# Fitting a minibinder against a histidine-rich loop

A histidine sits in a loop on the target's surface, offering a ring that can both pack against a partner and hydrogen-bond to it. Two more histidines, a glycine-rich turn and the start of a helix lie nearby. The target is a dinitrogenase iron-molybdenum cofactor biosynthesis domain-containing protein from the FCB group of bacteria, and the binder is a helical design of 77 residues.

Target sequence: MNKKIAIPTTNGILCAHFGHCEKFTLYEIAEGKIIKEEFITPPPHEPGSYPAFLKAQGCNAIIAGGMGSRAQQLFAQNNIEVIVGLNSDNPKKLVETYISEGLESGANLCDH

Starting binder: SKKELEEMVKYNLRQVEKLERIAKKGNVTPEQKKRIIEEAKKMRKEVYRLRDRRGSLKELDNLAHKIDDLLIEFYLQ

Predicted structure:
């Protein structure tokens, strides 16, 4: 079964804050490999709009620079895993790290 | 960059304005209204402090997380 990963991006790189992004870059993953890349424009950012939007797109995870605990709970309620604290702003590298760490153990966690 | 900082300041101020609108027009108790007004004032002061002291993008991002969580608390369950 394929997984779909969302990354909030502006100018092709990870946004400083997930709620202030130009687009979501979506990666579809099959058998541990990226098989598709697409770009979608999110709705206006309001409480709950991004978890609902990404759920409707079939997303299973979001990779962001950081995220508050209540926001993380909203994504989790929509069955979207939240990954924060990765050491890159390059979208493909972020997804590759996610794939690699998902094969070894759970998602990386960092302070706030 | 300086441009990114200015954009994050503007973004945070817009998010504080959303808190202020909930206090005026939202379906909240009088106690919640009082708390939202107090929190919005604190958040606005912090945005201006970070702007004036050349705060980092990380500090502004952390503040945005706090404002997001407040919005979720009072706008959604």
């Amino acid at each position: 079964m394929n997984k779909k990963i969302a990354i909030p991006t502006t100018n092709g790189i990870l946004c400083a804050h997930f709620g202030h992004c130009e687009k979501f870059t979506l990666y579809e993953i099959a058998e541990g490999k990226i098989i598709k890349e697409e770009f979608i424009t999110p709705p206006p950012h309001e409480p709950g709009s991004y978890p609902a939007f990404l759920k409707a797109q079939g997303c299973n995870a979001i990779i962001a620079g950081g995220m508050g605990s209540r926001a993380q709970q909203l994504f989790a309620q929509n069955n979207i895993e939240v990954i924060v604290g990765l050491n890159s702003d390059n979208p493909k590298k972020l997804v590759e790290t996610y794939i690699s760490e998902g094969l070894e153990s759970g998602a990386n966690l960092c302070d706030h | 960059s300086k441009k990114e900082l200015e954009e994050m300041v503007k973004y945070n101020l817009r998010q504080v304005e959303k808190l202020e609108r909930i206090a005026k027009k939202g379906n909240v108790t009088p106690e919640q209204k009082k708390r939202i007004i107090e929190e919005a004032k604190k958040m606005r002061k912090e945005v201006y402090r970070l702007r004036d002291r050349r705060g980092s993008l990380k500090e502004l991002d952390n503040l945005a997380h706090k404002i997001d969580d407040l919005l979720i608390e009072f706008y959604l369950q």

That histidine is the target's His17. The binder's first helix faces it, along with His20 and His45, while the third helix runs past it toward the target's Gly66 to Leu74 stretch. All structures and shifts in binding described here are computed, and none has been measured. Each round alters the current lead and is compared with it.

## Around the target's histidines

Asp61Ser opens the series and ranks better. On the binder's third helix, Asp61 packs against the target's His17 and hydrogen-bonds to it, whereas the smaller serine rests on neighboring Ala16. The binder's Tyr11 picks up a bond to His17 as Asp68 loses one. A small, neutral side chain may fit more easily beside this loop, and Ser61 is carried forward.

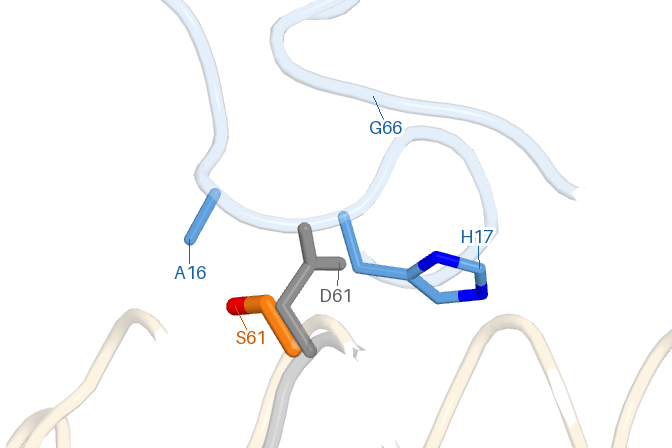
Asp61Ser beside the target's Ala16, His17 and Gly66, with the old side chain in gray, the new one in orange and target residues in blue. Each close-up shows one of several predicted models, with close polar atoms joined by dashes; a bond that most other predictions lack is treated as absent in the text.

With Tyr11Trp, in the first helix, the ranking is about the same. Tyrosine hydrogen-bonds to the target's His17 and His45 and lies against His17, Gly19 and His20. Tryptophan keeps only the Gly19 and His20 packing. Its larger ring may make up for the lost bonds, but the lead retains tyrosine.

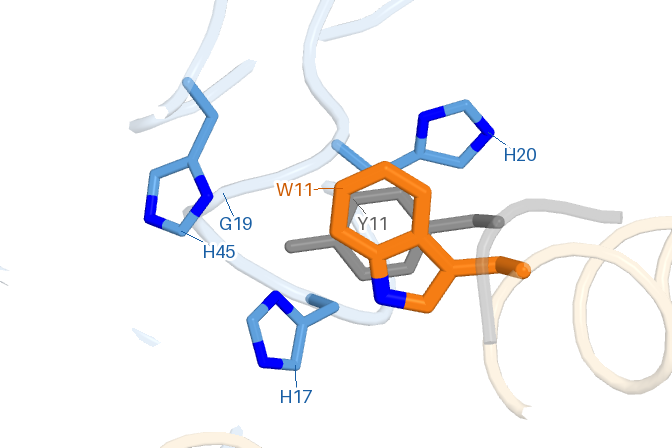
Tyr11Trp among the target's His17, Gly19, His20 and His45.

Glu7Tyr + Ala64Asp ranks far worse. In the lead, Glu7 only grazes the target's His20 and Ala64 sits against His17, but the variant cannot be placed reliably on the target. Putting a charged group into alanine's snug spot is a plausible cause, though the tyrosine could also be responsible.

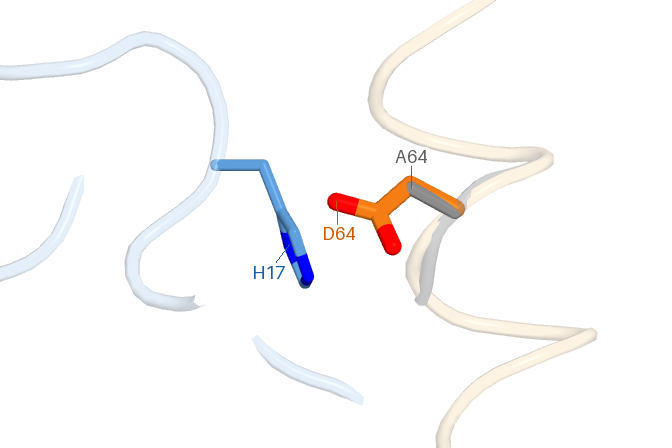
Ala64Asp next to the target's His17, with the variant laid onto the earlier design's pose.

Lys18Arg is expected to make little difference. Both side chains reach from the first helix to the backbone of the target's His45, and arginine adds a salt bridge to Glu46. Such pairs often earn little when water competes for both charges, which may be the case here. Lys18 stays.

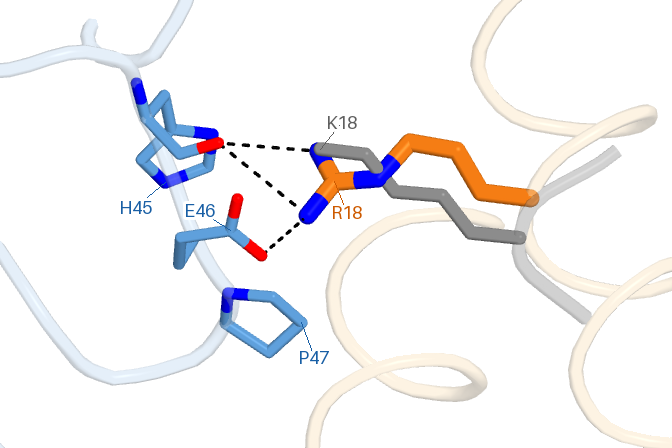
Lys18Arg with the target's His45, Glu46 and Pro47.

## Along the binder's third helix and its neighbors

His65Asn + Tyr75Ala ranks far better and becomes the current lead. The binder's His65 bonds to the target's His17 and the backbone of Gly66. Asparagine keeps the His17 bond, moves its backbone bond to Met67, and packs on Met67 and Gly68. Near the end of the helix, alanine still touches the target's Pro47, as tyrosine did. A compact amide seems well suited to the turn's exposed backbone, but losing the bulky tyrosine may matter too, and the credit cannot be divided.

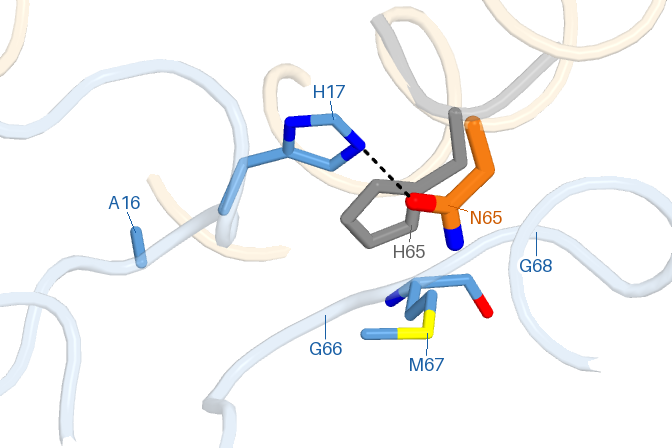
His65Asn amid the target's Ala16, His17, Gly66, Met67 and Gly68.

Met8Leu leaves the ranking essentially unchanged and is not kept. Either hydrophobic side chain leans from the first helix onto the target's His20, so this contact does not appear to need methionine in particular.

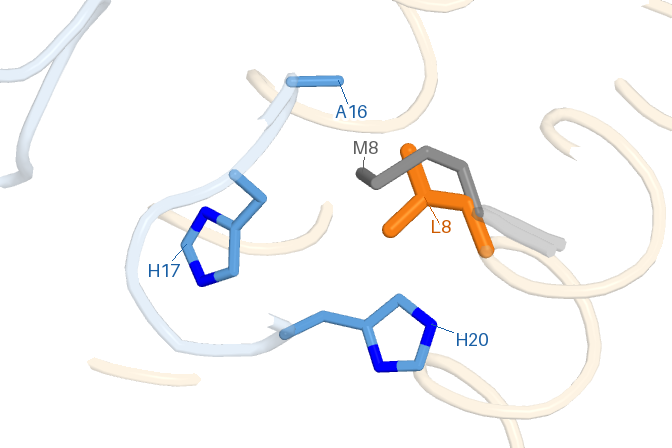
Met8Leu near the target's Ala16, His17 and His20.

Glu73Leu also ranks level with the lead. The binder's glutamate packs against the target's Arg70 and forms a salt bridge with it, while leucine offers only the packing. Contact with arginine's long side chain may count for more than pairing with its charge. The lead keeps Glu73.

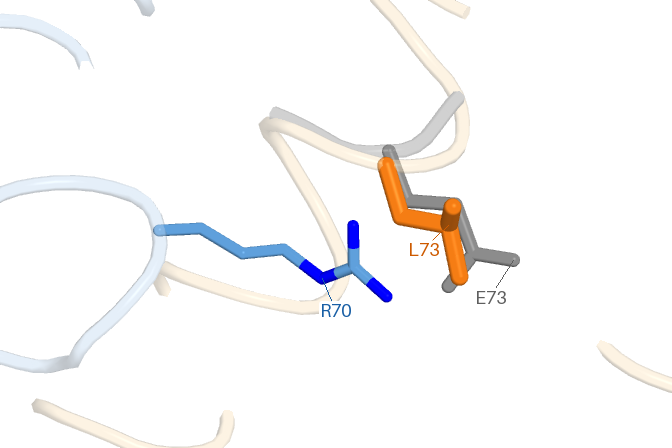
Glu73Leu against the target's Arg70.

Asn65Met + Asp68Leu is expected to hurt badly. Methionine packs on the target's Gly66 and Met67 but gives up asparagine's bonds to His17 and the Met67 backbone. Leucine preserves the binder's position 68 contact with Phe18 and also reaches His45. The added hydrophobic contact apparently cannot replace the polar chemistry, although either change could carry the cost.

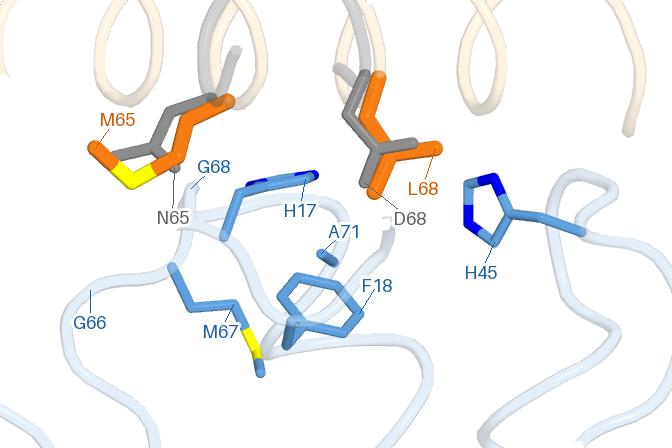
Asn65Met + Asp68Leu with the target's His17, Phe18, His45 and Gly66 to Gly68.

After Glu7Asp + Asp69Gly, the design ranks worse. Position 7 skims the target's His20 with either acid. The binder's Asp69, however, hydrogen-bonds to the backbone of the target's Ser69, Arg70 and Ala71, and glycine leaves just a faint touch on Arg70. Those residues begin a helix, where unpaired backbone NH groups welcome a carboxylate. Losing this cap is the likelier explanation, though it is not tested alone here.

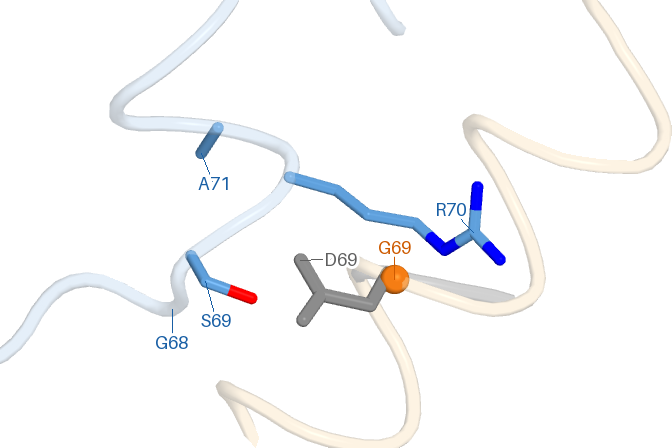
Asp69Gly facing the target's Gly68, Ser69, Arg70 and Ala71.

Asn65Leu + Leu76Met comes out far worse. Leucine at 65 spreads over the target's His17, Phe18, Gly66 and Met67, but its side chain cannot hydrogen-bond. Just past the third helix, methionine holds on to the target's Leu74 and loses Pro47. Both hydrophobic replacements for Asn65 have now fared poorly, each with a second change, which suggests that the turn prefers a polar partner.

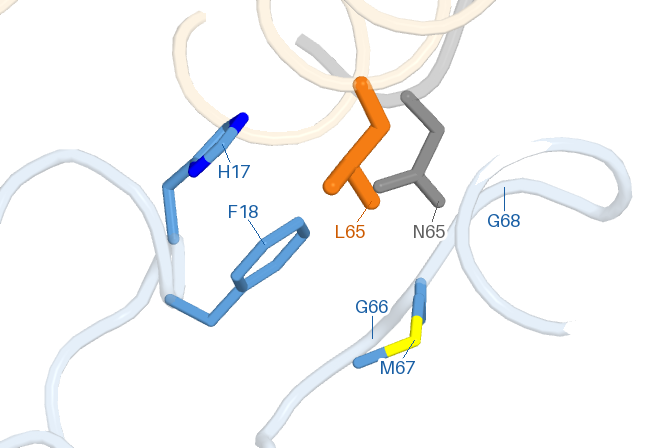
Asn65Leu with the target's His17, Phe18 and Gly66 to Gly68.

Asp68Pro is predicted to do serious harm. The binder's aspartate rests against the target's Phe18, and with proline there is no trustworthy model of the complex. Proline lacks the backbone NH that a helix relies on, so it probably distorts the segment carrying Asn65 and Asp69.

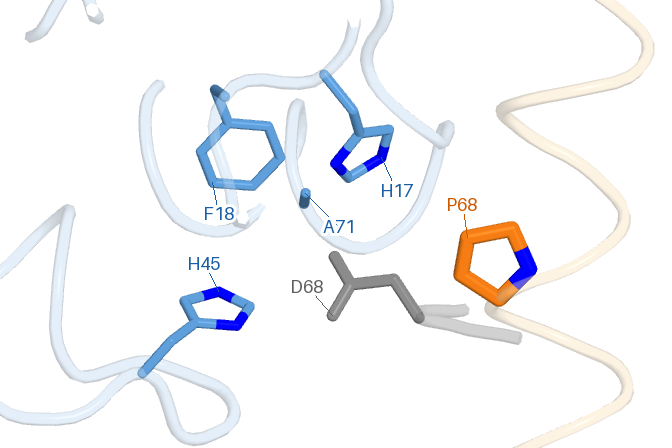
Asp68Pro near the target's His17, Phe18, His45 and Ala71.

Gln15Ser + Leu76Ser ranks worse. The binder's Gln15 only brushes the target's His45, while Leu76 covers Pro47 and Leu74. Neither serine makes a lasting contact, and the binder's Ala75 also slips off Pro47. Uncovering this hydrophobic patch seems the more probable source of the drop.

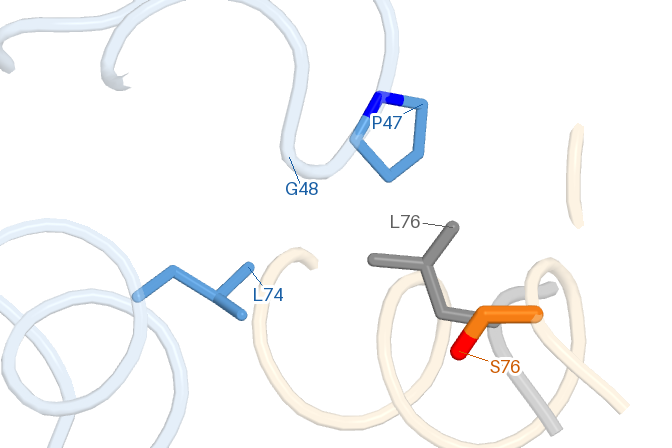
Leu76Ser by the target's Pro47, Gly48 and Leu74.

On its own, Asp69Leu ranks far worse, and no dependable binding arrangement emerges. Leucine is close to aspartate in shape but cannot accept hydrogen bonds from the first turn of the target's helix. Together with the glycine variant, this supports the idea that the position needs a polar cap.

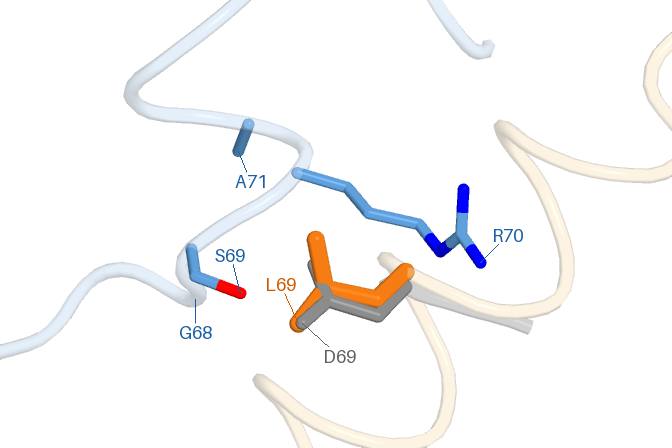
Asp69Leu at the target's Gly68 to Ala71, with the variant laid onto the earlier design's pose.

## The first helix and the target's His20

Glu7Asn is expected neither to help nor to hurt, and Glu7 remains. Both side chains hardly reach the target's His20, so the charge here seems unimportant. That also points toward Asp69Gly as the costly half of the earlier Glu7Asp pair.

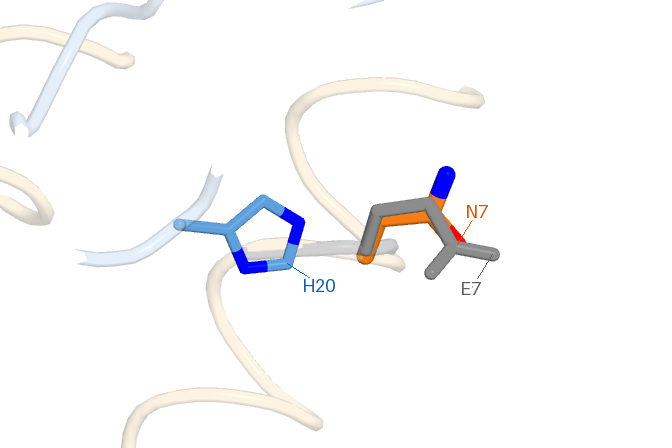
Glu7Asn near the target's His20.

Glu7Tyr + Met8His ranks far worse. Tyrosine now packs on the target's His20 and hydrogen-bonds to it, while histidine trades methionine's packing for glancing contacts with Ala16 and His20. Farther off, the binder's Asn65 loses its Met67 backbone bond and its Gly68 contact. The new rings may nudge the binder out of position. Both variants containing Tyr7 do badly, but neither isolates it.

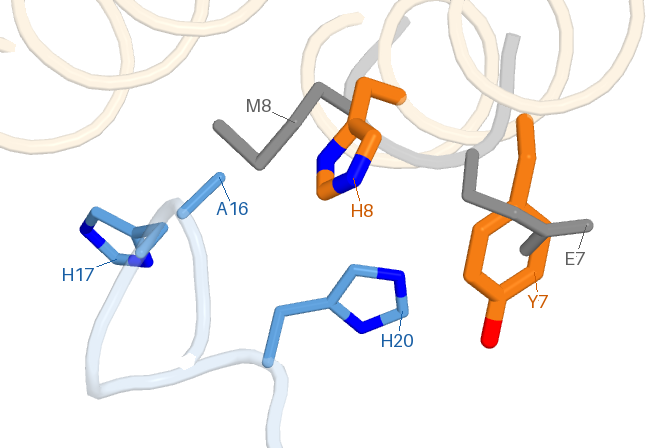
Glu7Tyr + Met8His beside the target's Ala16, His17 and His20.

Tyr11Trp, tried on the lead that now has Asn65 and Ala75, ranks better and is kept. Here tyrosine hydrogen-bonds to the target's His45 and the Gly19 backbone and packs on Gly19 and His20. Tryptophan gives up those bonds but lies against His17, Gly19, His20 and His45, reaching histidines it missed before. The intervening changes may have let the broad ring settle more fully, so a change that is neutral in one setting can be expected to help in another.

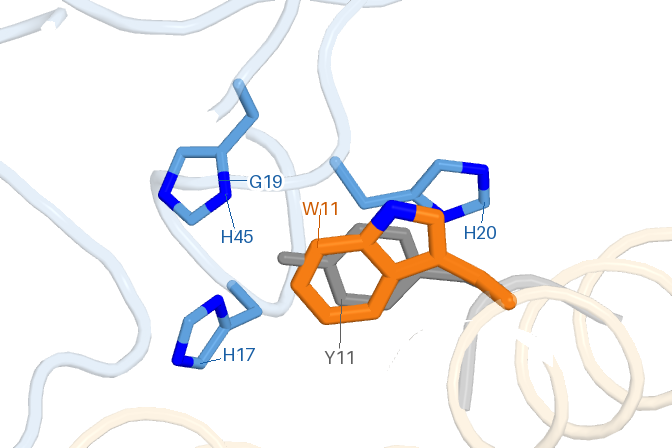
Tyr11Trp in the later lead, among the target's His17, Gly19, His20 and His45.

## What the target asks of a binder

The best design carries Tyr11Trp + Asp61Ser + His65Asn + Tyr75Ala. It ranks far better than the start, and its interface is predicted with confidence.

Final binder: SKKELEEMVKWNLRQVEKLERIAKKGNVTPEQKKRIIEEAKKMRKEVYRLRDRRGSLKELSNLANKIDDLLIEFALQ

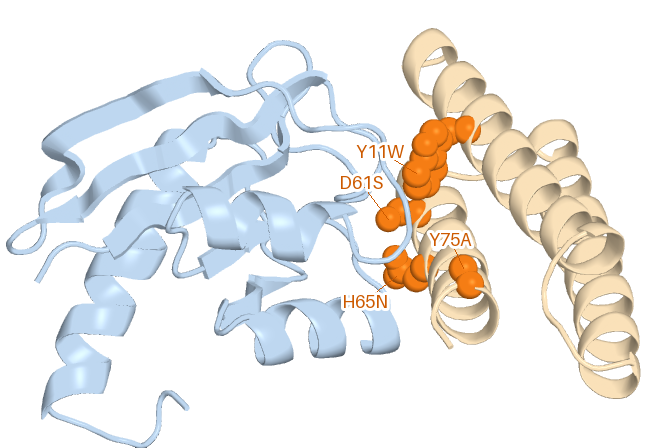
The final complex, with the target in pale blue, the binder in pale orange and the side chains that differ from the start as orange spheres.

The predictions favor a polar center on the binder's third helix. Asp69 caps the target helix at Ser69 to Ala71, and Asn65 bonds to His17 and the backbone of Met67 and Gly68. Small residues appear to suit the approach to the histidine loop, with Ser61 at the target's Ala16 and Ala64 at His17.

Around that center, the models favor packing: a broad aromatic at binder position 11 among the histidines, and hydrophobic cover for the target's Pro47 and Leu74. Leu76 and Ile72 supply that cover, though Ile72 is never varied, and alanine is enough at 75. Positions 8, 18 and 73 tolerate the alternatives Leu, Arg and Leu, with no sign that salt bridges add much.

The changes to avoid, on these predictions, are leucine or glycine at binder position 69 and proline at 68. On the weaker evidence of paired changes, the same goes for hydrophobic residues at 65, aspartate at 64, serine at 76, and new rings at 7 and 8.